Designing a nanobody against an archaeal adenylate kinase

Our target was an archaeal adenylate kinase, an enzyme that transfers phosphate between adenine nucleotides.

The target sequence: MPFVVVITGIPGVGKSTITKLALKKTRAKFRLVNFGDLMFEEAVNMGLVKHRDEMRKLDPLTQKELQLKVAQRIVEIARKEPVLLDTHATIRTPAGYLLGFPREVIEILNPNFIVIIEAAPSEILGRRLRDLKRDRDVETEEQIARHQDLNRAAAIAYAMHSNALIKIIENHEDKGLEEAVNELVKVLDLAVSEYA

The starting nanobody: EVQLVESGGGLVQAGGSLRLSCAASGSFFDYYAVRWYRQAPGKQRELVASIYSYGDTFYVDSVKGRFTISRDNAENTLYLQMNSLKPEDTAVYYCWDRDEDYGDIDYWGQGTQVTVSS

A model of the two together, with the target as the first chain:
């Protein structure tokens, strides 16, 4: 039976660090998958694009067909080994936030868990500001808090269309990293009994 | 943050071989895919090959069977072995990595020129 864990978190929560450390500690051998990467590769294989910037130029029907195909591919991978799926739950646009997946995609993926990495908005802001190489649009603490709330709401909506359990993991500065990693390891270790 | 430095380019005759290297400092190679791109004169940068942290590879059709992407985690180095080179392979080749934790930040090397004469 496929075992799929979706992991999400807004920029600056420390998701990649927690994920890398947890994958080293877990007893399960997970396949780490990024949804956007598979979308791009599939589009390249189909001759639709040559570079990633062209992805946003694809018409909505083509985009949905790619999403469905990628979702099926992820489930096929998950029949062989547990999958940790790294994705964005929401997409910010000038007019508001879009959910990252349509219902049909979540129904195919049918994740066992949706893991949400969160951190204090002040800590997220601090991490974002330490990147001196970027002149990016900087959200305020209040905007970051709202963004985390919307990301959590999107994850809850995805859980309503699947059998997923929701797990929120807080990444507190310093001492909280190890605790967050161990919480994720507990979730990932559940896959051991599914692939005996 | 990661800094990427490509090397190994040069002038070679059609049918020849080159091995490109990309040395990384502070890289996240063991989390996401790392990739080679190329940019021919007057064209946009295009994907050539990818290698994922779990070892899987991806190649565009024009290079399948001729190019091999690999990495050495101990040396924190990405390689592209290019065999049976064609004039159409003439381009600047770029190493690429991405840090999604900080808003999809792309890291590019400076590039290495590959020129294939007929």
């Amino acid at each position: 039976m496929p075992f799929v864990v979706v992991i999400t978190g807004i920029p600056g929560v420390g998701k990649s660090t927690i994920t890398k450390l947890a994958l080293k500690k877990t007893r399960a051998k997970f396949r780490l998958v990024n949804f956007g990467d598979l979308m791009f590769e599939e589009a390249v294989n189909m001759g639709l694009v040559k570079h990633r910037d062209e992805m946003r130029k694809l018409d909505p029907l083509t985009q949905k067909e790619l999403q469905l195909k990628v979702a099926q591919r992820i489930v096929e991978i998950a029949r062989k080994e547990p999958v940790l799926l790294d994705t964005h739950a929401t997409i910010r646009t000038p007019a508001g936030y879009l959910l990252g997946f349509p219902r049909e995609v979540i129904e195919i993926l049918n994740p066992n868990f949706i893991v949400i990495i969160e951190a204090a908005p002040s800590e997220i802001l601090g991490r974002r500001l330490r990147d001196l190489k970027r002149d990016r649009d900087v959200e305020t603490e209040e905007q970051i808090a709202r963004h985390q709330d919307l990301n959590r709401a999107a994850a809850i909506a995805y859980a309503m269309h699947s059998n997923a359990l929701i797990k929120i993991i807080e990444n507190h500065e310093d001492k909280g990293l190890e605790e967050a990693v161990n919480e994720l390891v507990k979730v990932l270790d559940l896959a051991v009994s599914e692939y005996a | 943050e990661v800094q990427l430095v490509e090397s190994g380019g040069g002038l070679v005759q059609a049918g020849g071989s080159l091995r490109l290297s990309c040395a990384a400092s502070g890289s996240f190679f063991d989390y996401y895919a790392v990739r080679w791109y190329r940019q021919a004169p007057g064209k946009q940068r295009e994907l050539v090959a990818s290698i994922y942290s779990y070892g899987d590879t991806f190649y565009v059709d024009s290079v399948k069977g001729r190019f091999t992407i690999s990495r050495d985690n101990a040396e924190n180095t990405l390689y592209l072995q290019m065999n049976s080179l064609k004039p159409e392979d003439t381009a600047v080749y770029y190493c690429w990595d991405r840090d999604e934790d900080y808003g999809d930040i792309d890291y590019w090397g400076q590039g290495t020129q590959v020129t294939v004469s007929s």

On the target, the site ran from the loop and helix around Gly12 to Lys20, across strands bearing Leu32 and Asp86, to the helix carrying Asp37, Phe40 and Glu41, with Arg127 and its neighbours alongside. Numbering is sequential along each chain, with no antibody scheme, and every mutation was in the nanobody. All the complexes were modelled, so the structures and binding outcomes are predictions rather than measurements.

Mutant 1. Adding Tyr32 to Phe and Arg98 to Ile was predicted to make binding far weaker than at the start. Tyr32, in CDR1, had hydrogen-bonded to target Asp86, which phenylalanine cannot do, while Arg98, in CDR3, had sat near the like-charged target Arg52. No reliable pose emerged, so we could not tell which change mattered.

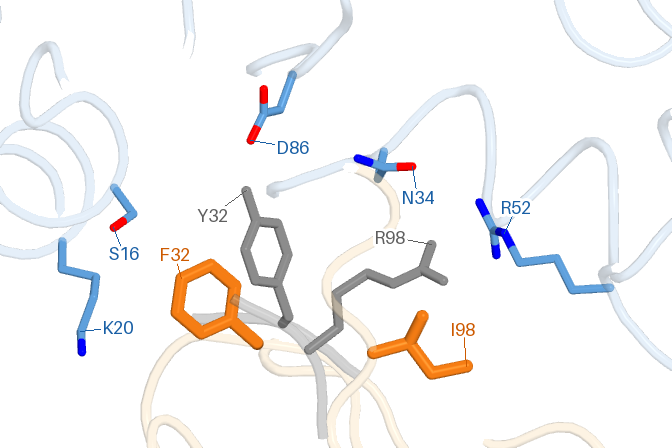
Tyr32 to Phe and Arg98 to Ile near target Asp86 and Arg52, with old side chains gray, new ones orange and target residues blue. In every panel, a dashed line is a polar contact in that particular model; the text goes by what most predictions agree on, which may be fewer bonds.

Mutant 2. The binder bearing Glu100 to Gly and Tyr102 to Asp was predicted to stick better than the starting design, and became the current lead. Glu100 had hydrogen-bonded to target Asn34 but lay close to the target's acidic Asp86; glycine merely grazed target Ser16. Position 102 traded packing on target Arg127 for a light touch on Pro11. Since contacts were mostly lost, relief of charge repulsion was a plausible, though untested, explanation.

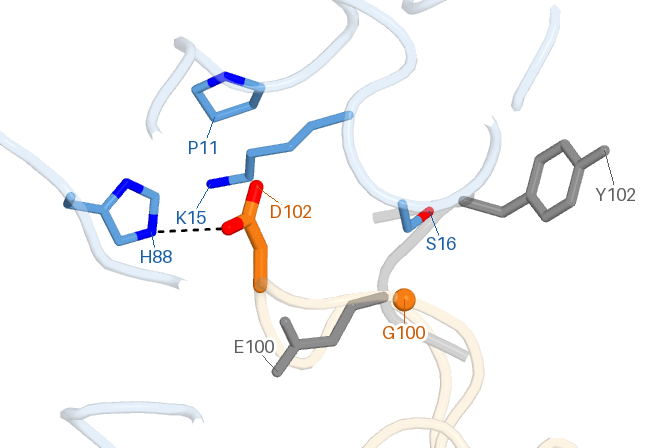
Glu100 to Gly and Tyr102 to Asp near target Pro11, Lys15 and Ser16.

Mutant 3. Together, Phe29 to Leu, Asp102 to Tyr and Gly103 to Asp appeared beneficial to predicted binding, and all were carried forward. The restored Tyr102 lay against target Pro11, Gly12, Arg128 and Leu132 and hydrogen-bonded to Asp131, using both ring and hydroxyl. Asp103 reached target His88 with a hydrogen bond, where glycine had made no lasting contact. Position 29 only brushed target Lys20 either way, so the CDR3 changes seemed the likelier contributors.

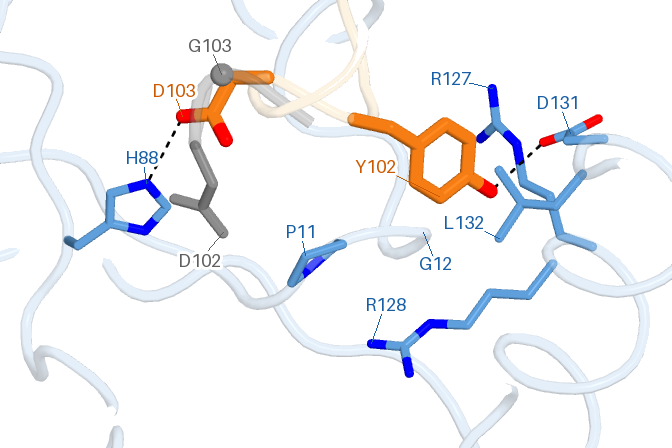
Asp102 to Tyr and Gly103 to Asp near target Pro11, His88, Asp131 and Leu132.

Mutant 4. With Arg35 to His, Asp56 to Gln and Gly100 to Thr swapped in, we got a far weaker predicted binder than the current lead. Arg35 had formed a salt bridge with target Asp37 and rested on Phe40, while Asp56 had paired with target Arg31. Both charges were largely or wholly removed, and threonine added bulk near target Ser16. Any of these might explain why the model found no dependable pose.

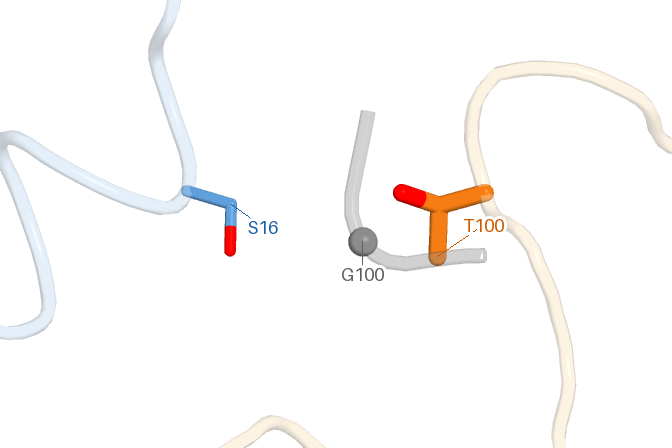
Gly100 to Thr beside target Ser16.

Mutant 5. Tyr54 to Arg with Asp101 to Phe sharply weakened predicted binding. Tyr54, in CDR2, had leaned on target Leu32, and Asp101 had skimmed the target stretch from Pro11 to Ser16. Such stretches normally cradle phosphate and might suit a carboxylate better than a ring, but without a trustworthy pose that remained conjecture.

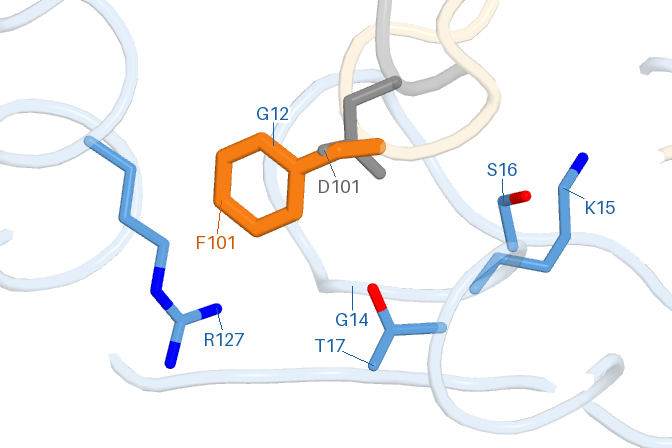
Asp101 to Phe near target Gly14, Lys15, Ser16 and Arg127.

Mutant 6. Adding Arg35 to Asn and Asp101 to Leu was expected to make binding much weaker. Asparagine lacked the charge to pair with target Asp37, and leucine again put a hydrophobic group where aspartate had approached target Lys15. The complex could not be placed reliably, and both changes remained suspects.

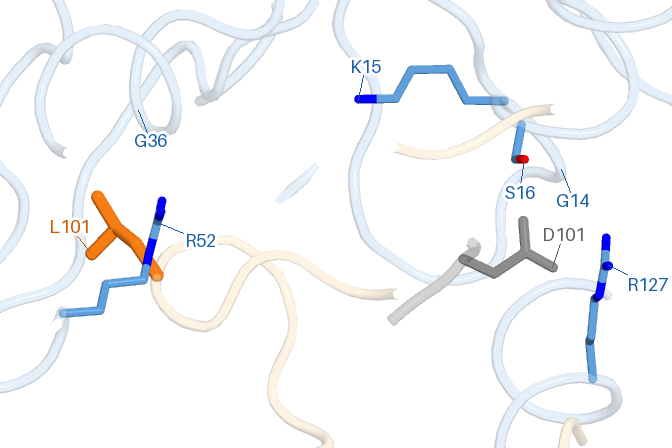
Asp101 to Leu near target Gly14, Lys15 and Ser16.

Mutant 7. The binder bearing Arg35 to Phe, Arg98 to Tyr and Gly100 to Trp was predicted to stick far worse than the current lead. In that lead, both arginines formed salt bridges with target Asp37. Aromatic rings could not supply those charges, and tryptophan may have crowded target Ser16, though no convincing pose was available to check.

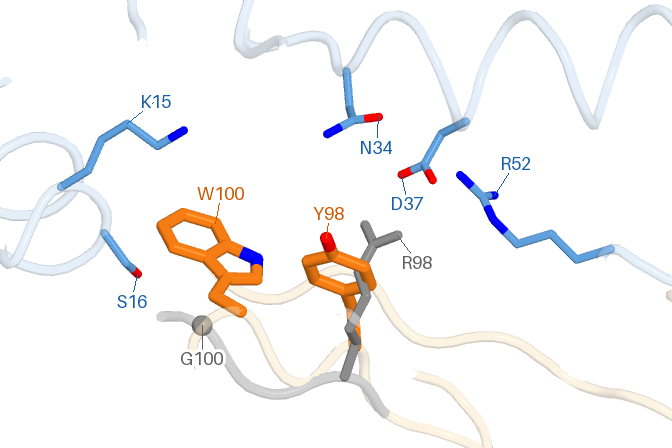
Arg98 to Tyr and Gly100 to Trp near target Ser16, Asp37 and Arg52.

Mutant 8. Tyr54 to Arg, Arg98 to Lys and Ile105 to Pro together appeared strongly detrimental to predicted binding. The binder shifted, and Arg54 left target Leu32 for a salt bridge with Glu81 and a hydrogen bond to the Lys29 backbone. However, Lys98 kept its charge without keeping the bridge to target Asp37, and Pro105 gave up isoleucine's packing on target Arg136. The new ion pairs apparently did not compensate for the disturbed arrangement.

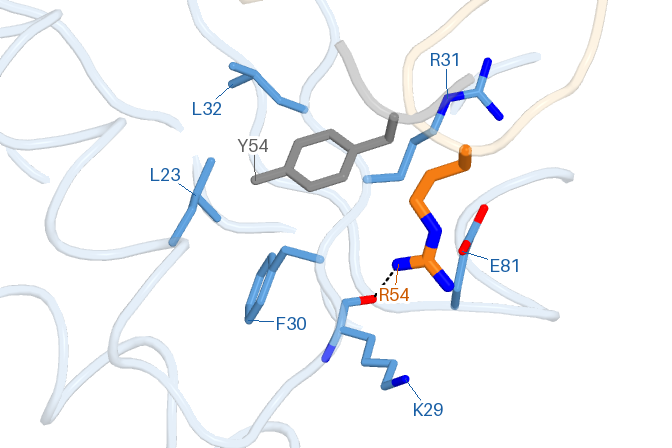
Tyr54 to Arg near target Lys29, Arg31, Leu32 and Glu81.

Mutant 9. Swapping in Tyr32 to Phe and Tyr54 to Asn gave a stronger predicted binder, which became the current lead. Phe32 lost the hydrogen bond to target Asp86 but still packed along Leu32, Asn34 and Asp86, now adding Val33. Asn54 let go of target Leu32 and just touched Arg31. We could not divide the credit, but the Tyr32 hydroxyl looked dispensable here, casting suspicion on Arg98 to Ile in the first mutant.

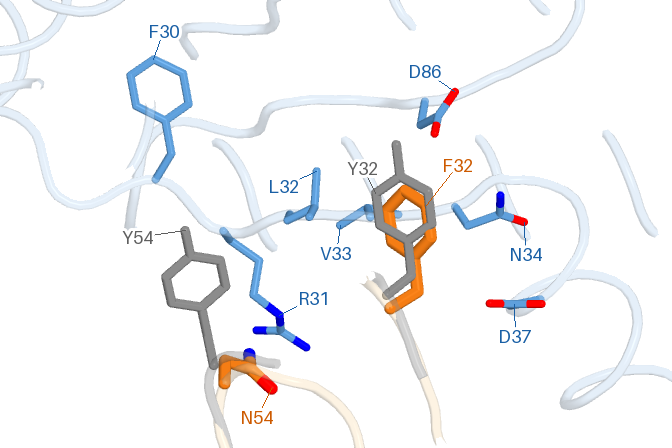
Tyr32 to Phe and Tyr54 to Asn near target Arg31, Leu32, Val33 and Asp86.

Mutant 10. Tyr31 to Arg, Arg35 to Ile and Tyr52 to Phe greatly weakened predicted binding. Tyr31 had rested on target Lys20, Leu23 and Leu32, a seemingly poor setting for a positive charge. The other changes removed the groups that bonded to target Asp37 and Glu41. No credible pose remained to distinguish these effects.

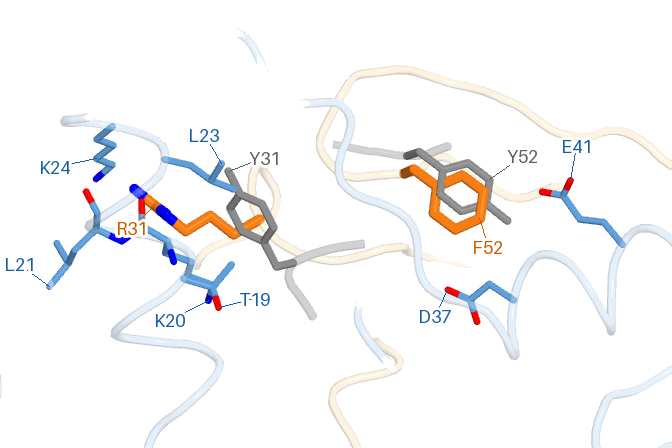
Tyr31 to Arg and Tyr52 to Phe near target Lys20, Leu23 and Glu41.

Mutant 11. Adding Asn54 to Leu and Phe58 to His was predicted to make binding far weaker. Leu54 made closer contact with target Arg31, but Phe58 had covered target Glu41, Val44 and Asn45, whereas histidine scarcely reached Asn45. The binder's Arg35 also came off target Phe40. The smaller, more polar ring probably covered this helix poorly, although leucine could have contributed.

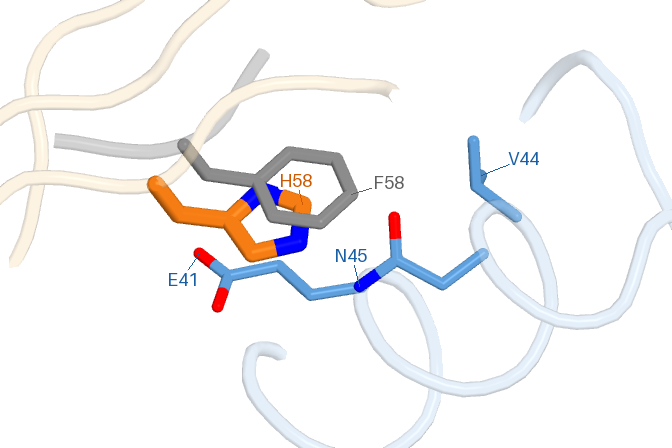
Phe58 to His beside target Glu41, Val44 and Asn45.

Mutant 12. The binder bearing Tyr31 to Ile alone was predicted to stick better than the current lead, and replaced it. Isoleucine kept the packing on target Lys20 and Leu32 and exchanged Leu23 for Ser16 and Thr19. Elsewhere, framework Glu46 gained a salt bridge with target Lys50. A compact, branched side chain seemed to fit better between helix and strand.

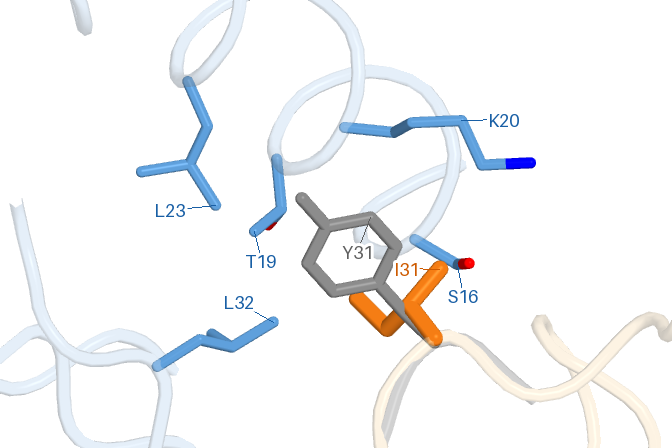
Tyr31 to Ile among target Ser16, Thr19, Lys20, Leu23 and Leu32.

Mutant 13. Tyr52 to His with Phe58 to Tyr appeared detrimental to predicted binding. His52 preserved the hydrogen bond to target Glu41 but lost tyrosine's packing against it. Tyr58 retained phenylalanine's contacts and added a hydrogen bond to the target's Asn45 backbone. Lost packing may have outweighed that gain.

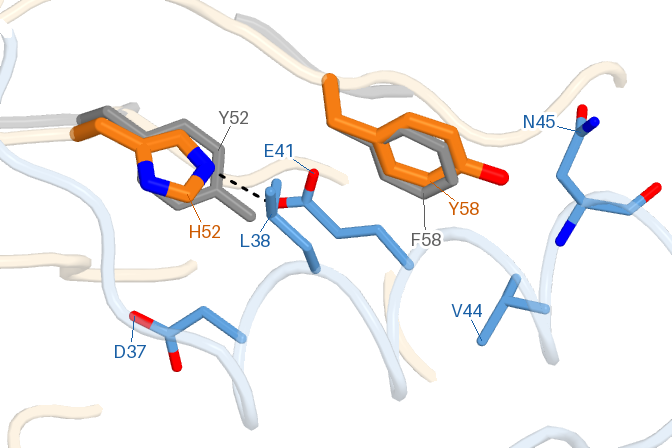
Tyr52 to His and Phe58 to Tyr near target Glu41, Val44 and Asn45.

Mutant 14. With only Arg35 to Trp swapped in, we got a much weaker predicted binder. Tryptophan lay against target Asp37, Phe40 and Glu41, but the salt bridge vanished, the pose moved, and the binder's Ile31 came away from target Thr19 and Lys20. This isolated change suggested that arginine's charge and shape anchored the interface despite the nearby target Arg52, consistent with every earlier replacement here.

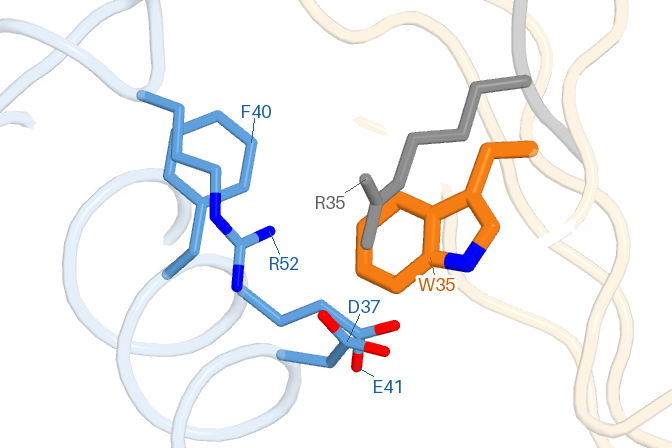
Arg35 to Trp near target Asp37, Phe40, Glu41 and Arg52.

Mutant 15. Ile31 to Ser, Arg35 to Glu and Tyr102 to Gly severely weakened predicted binding. Serine and glycine stripped away the side chains that had packed near target Leu32 and Leu132, respectively, while glutamate put a negative charge where arginine had paired with target Asp37. The model settled on no reliable pose.

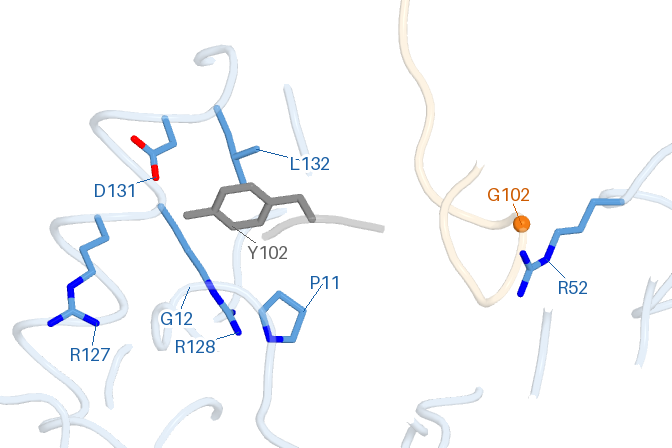
Tyr102 to Gly near target Pro11, Arg128, Asp131 and Leu132.

The best design overall was mutant 12, with a confidently modelled interface and far better predicted binding than the start. It carried Phe29 to Leu, Tyr31 to Ile, Tyr32 to Phe, Tyr54 to Asn, Glu100 to Gly and Gly103 to Asp.

Its sequence: EVQLVESGGGLVQAGGSLRLSCAASGSFLDIFAVRWYRQAPGKQRELVASIYSNGDTFYVDSVKGRFTISRDNAENTLYLQMNSLKPEDTAVYYCWDRDGDYDDIDYWGQGTQVTVSS

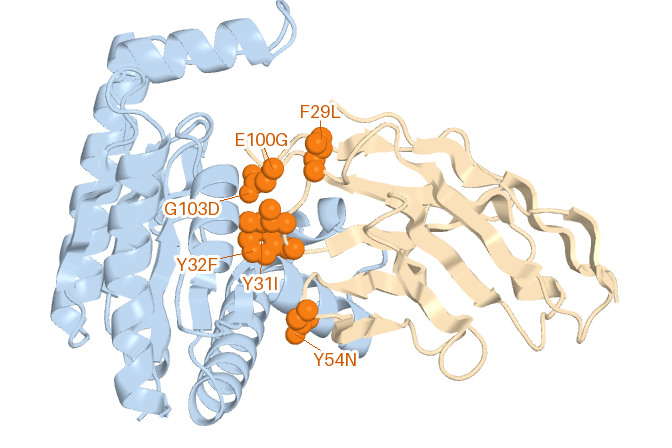
The final complex, with the target pale blue, the binder pale orange and side chains differing from the start as orange spheres.

So what did this target want? The predictions favored Arg35 against target Asp37 and Phe40, and compact hydrophobic Ile31 near target Leu32, both tested singly. With support only from combined mutations, they favored Phe32 along the target strand, aromatic Tyr52 and Phe58 on the helix bearing target Glu41, Asp56 opposite target Arg31, and Arg98 opposite target Asp37. In CDR3, they also favored a tiny Gly100, acidic Asp101 and Asp103, and Tyr102 reaching target Asp131. They argued against replacing Arg35 and, more tentatively, against bulk at 100, hydrophobic groups at 101, arginine at 54, and trading aromatic packing for extra polar contacts.